# Substitutions in an antibody Fv against an archaeal cupin protein

The target is a cupin type-2 domain-containing protein from unclassified Candidatus Bathyarchaeota, or possibly one domain of it.

Target sequence: MDTEEMTMFEGVWGEMHVEYDIFKKRFDVTPLLKGLPNDRDPCPHWGIVLKGQVTMMVGGKKEIVKAGDAYYAPPGHSGIFEAGTELWEFSPNDKLKKSMEVMMRNMEAMSKKK

The site centres on a helical stretch from N93 to K112, which mixes charged side chains with methionines and is flanked by strands and loops. The binder is an antibody Fv, numbered sequentially along each chain. Its residues are marked heavy or light, and unmarked residues belong to the target.

Starting Fv, our first baseline: VH: QVQLVQSGAEVKKPGASVKVSCKASGYTFHFRILHWVRQAPGQGLEWMGETFLSYGLDTYNEKFKGKATMTRDTSTSTAYMELSSLRSEDTAVYYCTIGKDYDSSLDYWGQGTLVTVSS VL: DIVMTQTPLSLSVTPGQPASISCRSSQSLYDEFFDTLLEWYLQKPGQSPKLLIYKVSKRYSGVPDRFSGSGSGTDFTLKISRVEAEDVGVYYCFQAQYDTPTFGQGTKLEIK

A model of the two together, with the target as the first chain:
């Protein structure tokens, strides 16, 4: 996937989805999570930030994940990716599918409003 | 407004294959999880598998791995299920069905496709 | 795979009387972060199945309020407060909680 906002390379390793993300612009995931439980992502993620920075939001608290950090995004999170961020992210296939279906439909709906 | 229209009934001999089609009308076909469900004569519903357009996120019921292959053509908004090495036990009505999103799984159903396998 | 067990498998009801169908899962459908994705479907004679109840207890659009769902964990129930002739068919519970979604065996409802 290659959009104005980001480039994503992806694959499947057994029961885990693997992606490498390159964020061209600052990207806030939160509006795309509407309709998921508590409007947050219930899918856990494990990852490593290679470049840039991620603000992870869980339970009303923010955590800054910087280049060189490994991270765990627990269920119920959201995130903001700064421009120039590159990261690896690993997620369970089944849970990601549920979150991604909602996020992709919300992204489509937001595009149609323009 | 989502409508699912399936291909017509098929009669096949044991050992043949069949490809059932499911054409969706709607605004974004590839953003939906599409399921296949079968129902043998006089029997209950059996979930066969689901497809999602993101790479590698398809899930097959283990019972049907190697028997069924699910594919999609987004340019025509059509899903396909191919059944190989047909046996008489594969005689059933095959449904495609699409969920609305996270809340509910099987909101919209096709009319079903009867596949009959007989010698 | 999660086994969904329905009881009874067949039910004969006098019109106007209540009906109750039980569905038990072989594993809990509770999750702290995902909703319980337990659903009920009705297949009327000669028709495709139709969604009645989602998320255990939510009635789908157009479903009469005589239908109700309840339960948690491993035990779930569909109730029809007053059975009507149009309610004839086979009722299925369905879980979409785990990797492989599964149906119950079905409960055939008939009018006496």
């Amino acid at each position: 996937m290659d959009t104005e906002e980001m480039t994503m390379f992806e694959g499947v390793w057994g029961e885990m989805h693997v992606e490498y993300d390159i964020f061209k612009k600052r990207f806030d995931v939160t509006p795309l999570l509407k309709g998921l439980p508590n409007d947050r992502d219930p899918c856990p993620h494990w990852g490593i930030v290679l470049k840039g920075q991620v603000t992870m939001m869980v339970g009303g608290k923010k955590e800054i994940v910087k280049a060189g950090d490994a991270y765990y995004a627990p269920p119920g999170h959201s995130g903001i990716f700064e421009a120039g961020t590159e990261l690896w992210e690993f997620s369970p296939n089944d849970k990601l599918k549920k979150s991604m279906e909602v996020m992709m439909r919300n992204m489509e709906a937001m595009s149609k409003k323009k | 407004q989502v409508q699912l229209v399936q291909s017509g009934a098929e009669v096949k001999k044991p050992g043949a294959s069949v490809k059932v089609s499911c054409k969706a009308s709607g605004y974004t076909f590839h953003f939906r999880i599409l399921h296949w469900v079968r129902q043998a004569p006089g029997q209950g519903l059996e979930w066969m598998g689901e497809t999602f357009l993101s790479y590698g996120l398809d899930t097959y019921n283990e019972k049907f791995k190697g028997k069924a292959t699910m594919t999609r053509d987004t340019s025509t908004s059509t899903a396909y299920m191919e059944l190989s090495s047909l046996r008489s036990e594969d005689t059933a009505v095959y449904y495609c069905t699409i969920g609305k999103d996270y809340d509910s799984s099987l909101d919209y159903w096709g009319q079903g496709t009867l596949v009959t396998v007989s010698s | 795979d999660i086994v969904m067990t329905q009881t009874p498998l067949s039910l004969s009801v006098t019109p106007g009387q209540p009906a109750s169908i039980s569905c038990r899962s072989s594993q809990s459908l509770y999750d702290e972060f995902f909703d319980t994705l337990l659903e009920w479907y009705l297949q009327k004679p000669g028709q495709s199945p139709k969604l009645l109840i989602y998320k255990v207890s939510k009635r789908y659009s157009g479903v009469p309020d005589r239908f109700s769902g309840s339960g948690s964990g491993t035990d779930f129930t569909l109730k029809i407060s007053r059975v009507e002739a149009e309610d004839v068919g086979v009722y299925y519970c369905f879980q979409a909680q785990y990797d492989t979604p599964t149906f119950g065996q079905g409960t055939k409802l008939e009018i006496k």

All structures and binding outcomes here are predicted, not measured.

## Heavy Y55H

Heavy Y55, in CDR-H2, rests against E10. With histidine in its place, predicted binding drops sharply, and the baseline stays. The variant cannot be placed reliably on the target, so we can only infer that the smaller, more polar ring is a poor substitute.

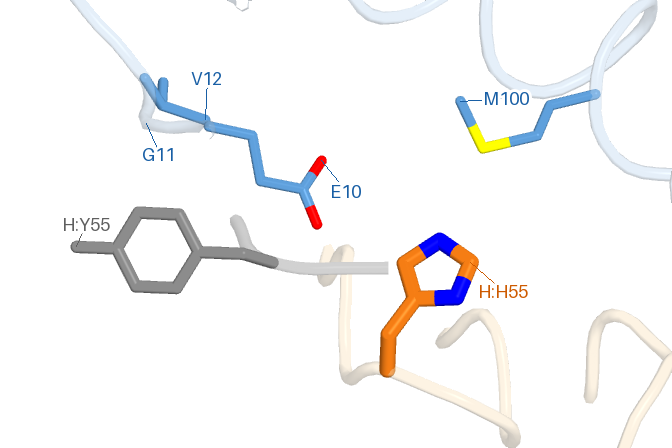
Heavy Y55H laid onto the earlier pose near E10, V12 and M100, with the old side chain gray, the new one orange and target residues blue. Dashes in these pictures mark polar contacts in a single prediction; some don't hold up in repeat predictions, and the text doesn't count them.

## Heavy T28H and heavy R32E

In CDR-H1, heavy T28 packs and hydrogen-bonds with E108, while heavy R32 lies against the similarly charged R105. Predicted binding by the double variant trails the baseline badly, and both substitutions are dropped. No dependable pose emerges. A glutamate might complement R105 yet repel E108, but neither change can be blamed individually.

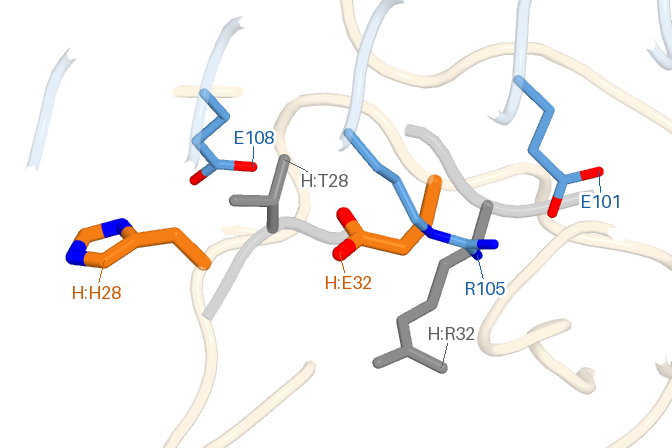
Heavy R32E and heavy T28H with target E101, R105 and E108.

## Heavy L57D

Heavy L57, in CDR-H2, packs against H17, N93 and K97, and its backbone hydrogen-bonds to K97. On this prediction, aspartate would make binding much weaker, so leucine stays. The pose is again uncertain. Despite the nearby lysine, a short carboxylate probably cannot replace leucine's nonpolar packing.

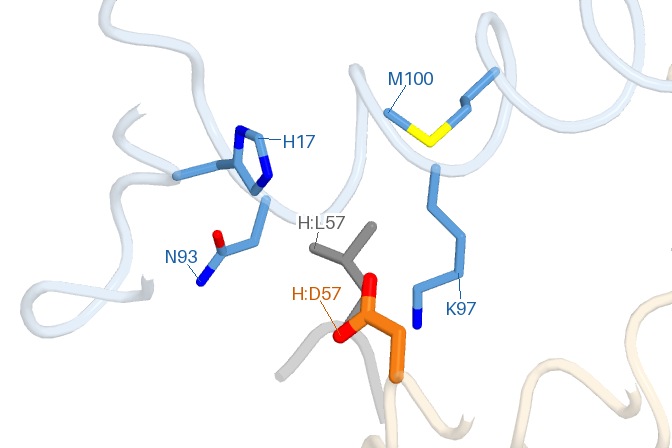
Heavy L57D laid onto the earlier pose beside target H17, N93, K97 and M100.

## Heavy R32H and light A96S

Heavy R32 sits against R105, and light A96, in CDR-L3, makes a backbone hydrogen bond to K98. With both substitutions, the complex is predicted to form far more readily, and this becomes the baseline.

Heavy H32 packs and hydrogen-bonds with E108, while light S96 only grazes K98. Heavy F52 and heavy Y55 gain M104, although heavy Y102 loses L36 and P37. Trading charge repulsion for a hydrogen bond is a plausible explanation, but the credit belongs to the pair.

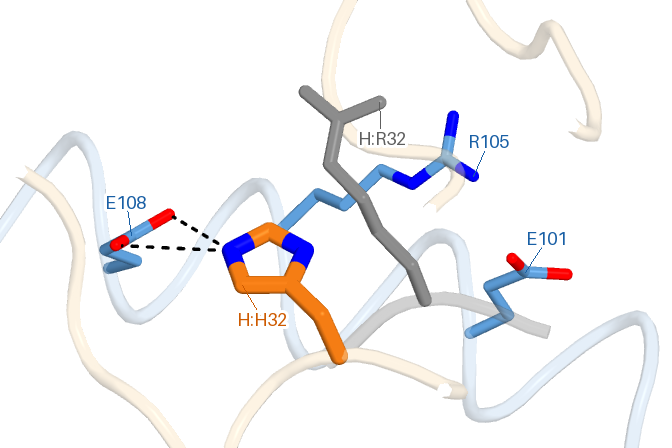
Heavy R32H with target E101, R105 and E108.

## Heavy S54I

Heavy S54, in CDR-H2, only brushes M8, E10 and M104. With isoleucine, predicted binding goes up, and the substitution is carried forward. Heavy I54 packs against M1 and M104, and heavy H32 and heavy K100 pick up R105. Nonpolar contact with the two methionines probably helps outweigh the backbone hydrogen bonds lost to E10 and K97.

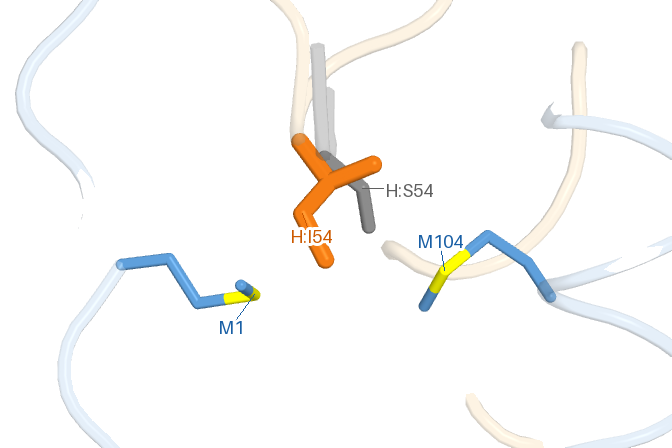
Heavy S54I with target M1 and M104.

## Heavy Y27H and light F34L

Heavy Y27 hardly reaches E108, whereas light F34, in CDR-L1, lies against P42, C43, K95 and K98. Predicted binding by this variant falls far short of the baseline, and neither change is kept.

The pose shifts: heavy H27 has no stable contact, light L34 touches P37 and P42, and heavy T28 lets go of E108. Losing the aromatic ring at light 34 may matter, but heavy 27 could equally be supporting its own loop.

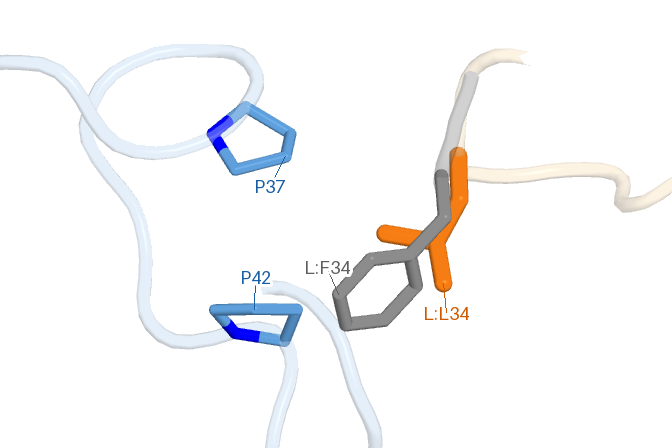
Light F34L near target P37 and P42, with the old binder laid onto the new pose.

## Heavy L57Y

Heavy L57 still packs against H17, N93 and K97. Tyrosine is expected to weaken binding, so the baseline stands. The ring contacts V12 instead, and neighbouring heavy Y55 loses M104 and its backbone hydrogen bond to H17. Taken with the aspartate result, this suggests a preference for a medium-sized aliphatic side chain.

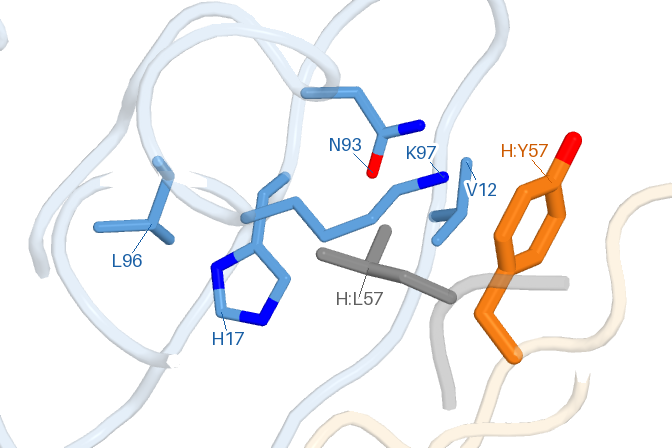
Heavy L57Y with target V12, H17, N93, L96 and K97.

## Heavy S104W

Heavy S104, in CDR-H3, makes a backbone hydrogen bond to R105. With tryptophan there, the modelled complex forms much less readily, and serine is retained. Heavy W104 packs against K98 and heavy D103 gains a salt bridge to R105, but the original hydrogen bond goes, as does heavy F31's contact with M107. The bulky ring probably rearranges a loop that was already well placed.

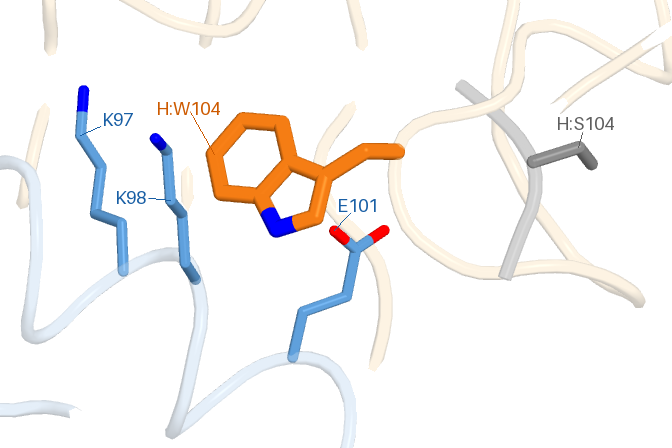
Heavy S104W near target K97, K98 and E101, with the old binder laid onto the new pose.

## Heavy T28N

Heavy T28 now packs against E108 and hydrogen-bonds to it through both side chain and backbone. Predicted binding rises with asparagine, giving a new baseline. Heavy N28 keeps only the backbone hydrogen bond, so the contacts do not explain the gain.

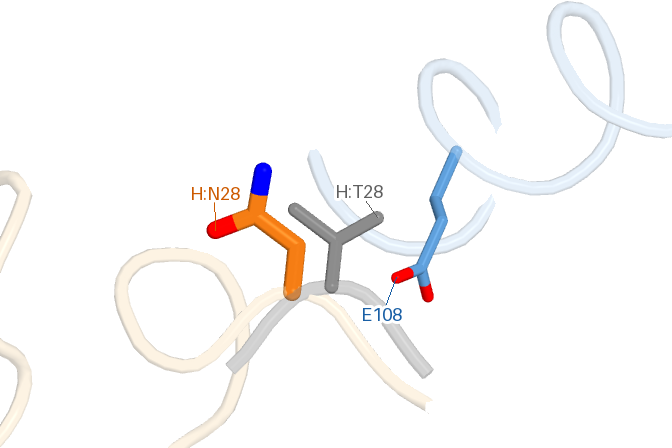
Heavy T28N with target E108.

## Heavy I33P

Heavy I33, in CDR-H1, packs against K97 and E101. The proline variant trails the baseline in predicted binding and is set aside. Heavy P33 keeps E101 but loses K97. Proline's shorter reach and constrained backbone probably suit this position less well.

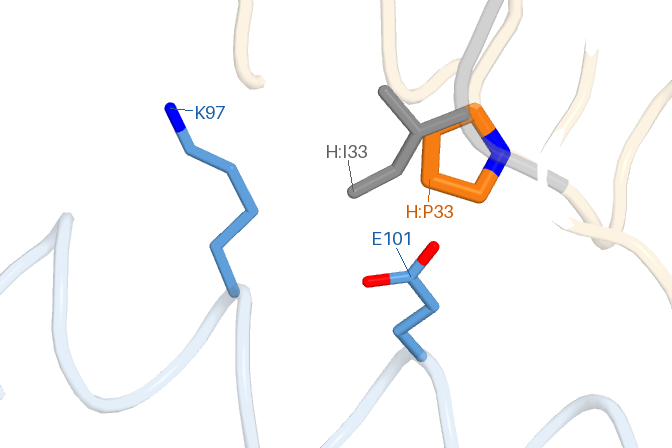
Heavy I33P with target K97 and E101.

## Heavy G26E

Heavy G26 makes only glancing contact with K112. On this prediction, glutamate would weaken binding considerably, so glycine stays. Heavy E26 finds no lasting partner in K112 or elsewhere, and heavy N28 and heavy H32 lose their hydrogen bonds to E108. Glycine may permit a loop conformation that glutamate disturbs.

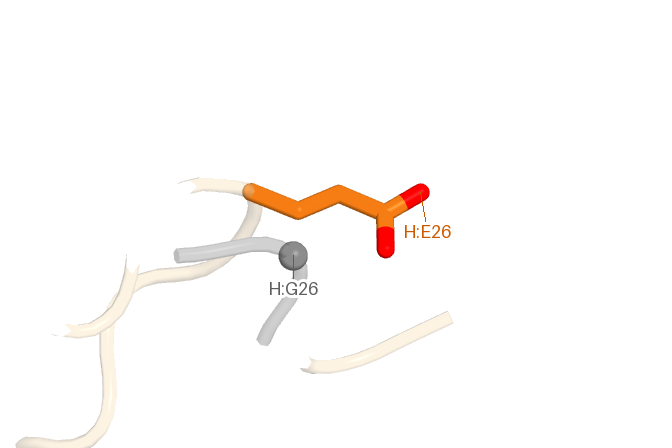
Heavy G26E, with the old binder laid onto the new pose and no target residue close enough to draw.

## Heavy K100G

Heavy K100, in CDR-H3, hydrogen-bonds to R105 through its backbone, while its charge sits near that of K112. With glycine, the complex is predicted to form less readily, and the baseline is unchanged. Heavy G100 scarcely meets R105, heavy G99 loses its own hydrogen bond to that arginine, and heavy H32 loses packing. The lysine may help position the backbone, which would outweigh any repulsion.

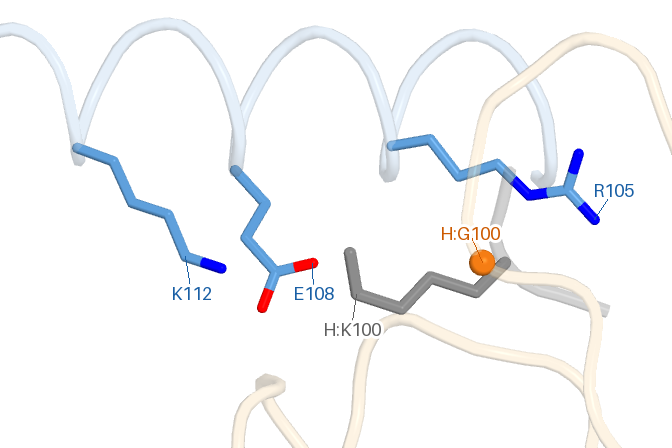
Heavy K100G with target R105, E108 and K112.

## Heavy Y55D

By now heavy Y55 packs against M8, H17, M100 and M104, with a backbone hydrogen bond to H17. With aspartate, predicted binding falls steeply, so tyrosine remains. Heavy D55 holds no consistent contact, the pose moves, and CDR-H1 loses hydrogen bonds to E108. Together with the histidine design, this suggests a need for a large, mostly nonpolar ring.

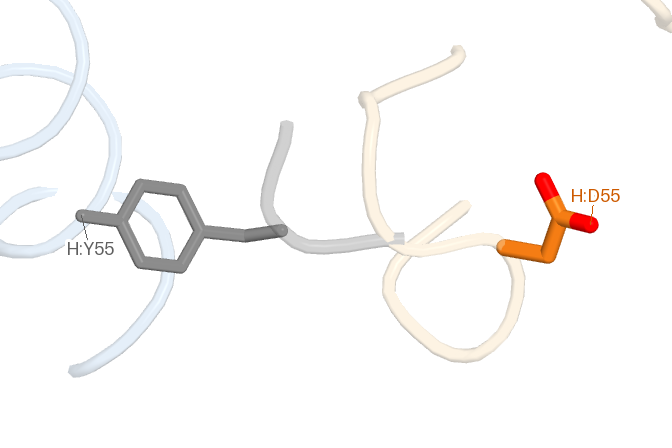
Heavy Y55D, with the old binder laid onto the new pose and no target residue within drawing range.

## Heavy K100N

Heavy K100 again starts with its backbone bonded to R105 and its charge near K112. The asparagine variant lags far behind the baseline in predicted binding and is discarded. Like glycine, heavy N100 makes only marginal contact with R105, and here heavy F31 also loses M107. Both replacements remove the like charge and forfeit the hydrogen bond, supporting a structural role for lysine. The contacts leave unclear why asparagine costs more.

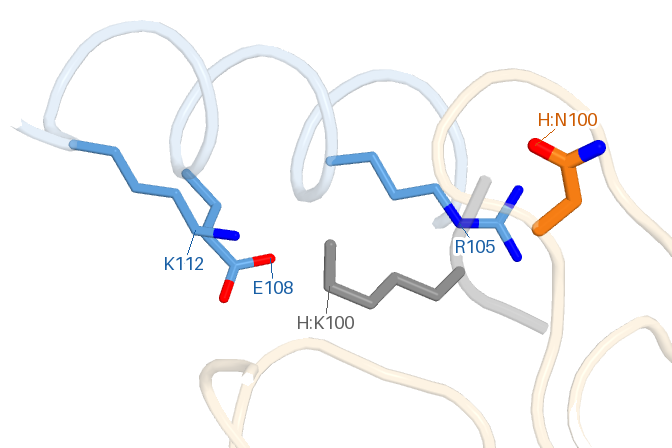
Heavy K100N with target R105, E108 and K112.

## Light F34E

Light F34 packs against P42, C43, K95 and K98. Glutamate is expected to make binding much weaker, and phenylalanine is kept. Light E34 forms salt bridges to both lysines but retains packing only with P42. Exposed salt bridges often contribute little because they compete with water, and these apparently cannot replace a ring lying along the lysines' hydrocarbon stems.

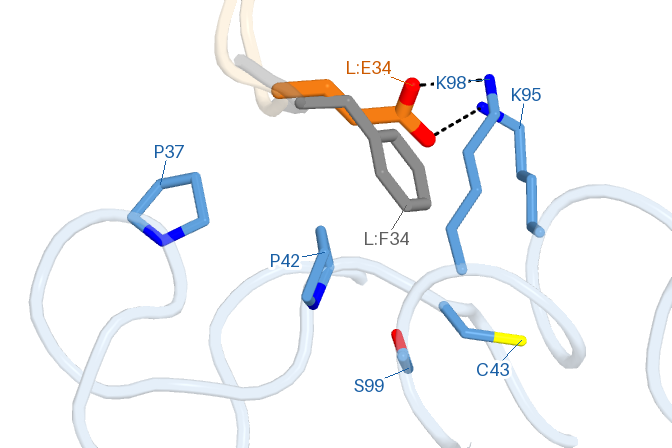
Light F34E with target P37, P42, C43, K95 and K98.

## Heavy F52L

Heavy F52, in CDR-H2, packs against K97, M100, E101 and M104. With leucine, the modelled complex forms far less readily, and the baseline holds. Heavy L52 just brushes M100, while heavy I33 loses K97 and heavy Y55 loses M104. Hydrophobicity alone seems insufficient: the broad ring probably spans the helix face and supports its neighbours.

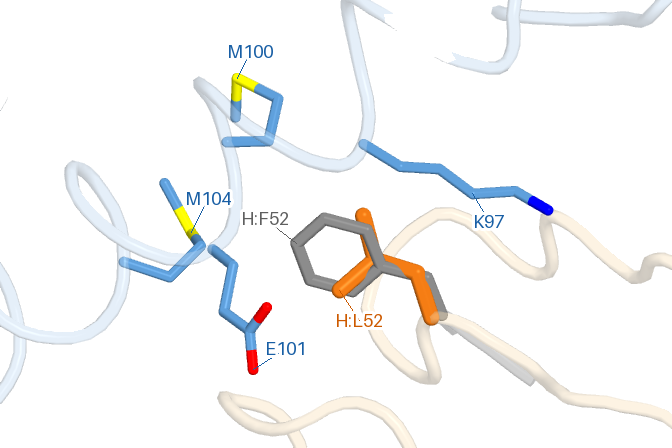
Heavy F52L with target K97, M100, E101 and M104.

## The resulting design

The best design carries heavy T28N, heavy R32H, heavy S54I and light A96S. Its predicted binding is far better than that of the starting Fv, and its interface is modelled with confidence.

Final Fv: VH: QVQLVQSGAEVKKPGASVKVSCKASGYNFHFHILHWVRQAPGQGLEWMGETFLIYGLDTYNEKFKGKATMTRDTSTSTAYMELSSLRSEDTAVYYCTIGKDYDSSLDYWGQGTLVTVSS VL: DIVMTQTPLSLSVTPGQPASISCRSSQSLYDEFFDTLLEWYLQKPGQSPKLLIYKVSKRYSGVPDRFSGSGSGTDFTLKISRVEAEDVGVYYCFQSQYDTPTFGQGTKLEIK

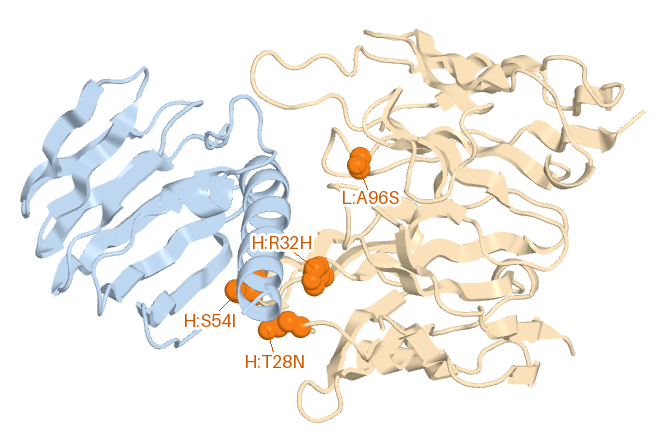
The whole final complex, with the target pale blue, the binder pale orange and side chains that differ from the start as orange spheres.

## What this target wants from a binder

The predictions favor nonpolar cover over the methionines around M100 and M104: aromatic rings at heavy 52 and heavy 55, with isoleucine at heavy 54. Beside these, leucine at heavy 57 and isoleucine at heavy 33 pack against K97, and phenylalanine at light 34 covers P42, C43, K95 and K98. Heavy E50, heavy T59 and light D99 give K97 polar partners, though none was varied.

Around R105 and E108, the predictions favor hydrogen bonds, many from the backbone. The preferred residues are asparagine at heavy 28, lysine at heavy 100, serine at heavy 104 and histidine at heavy 32, the last tested only alongside light S96.

They disfavor shrinking the aromatic rings, adding bulk at heavy 57 or heavy 104, and replacing heavy G26 or heavy I33 with residues likely to alter the loop. They also argue against choosing by charge alone, since neither introducing acids near the target's lysines nor removing the lysine at heavy 100 improves predicted binding.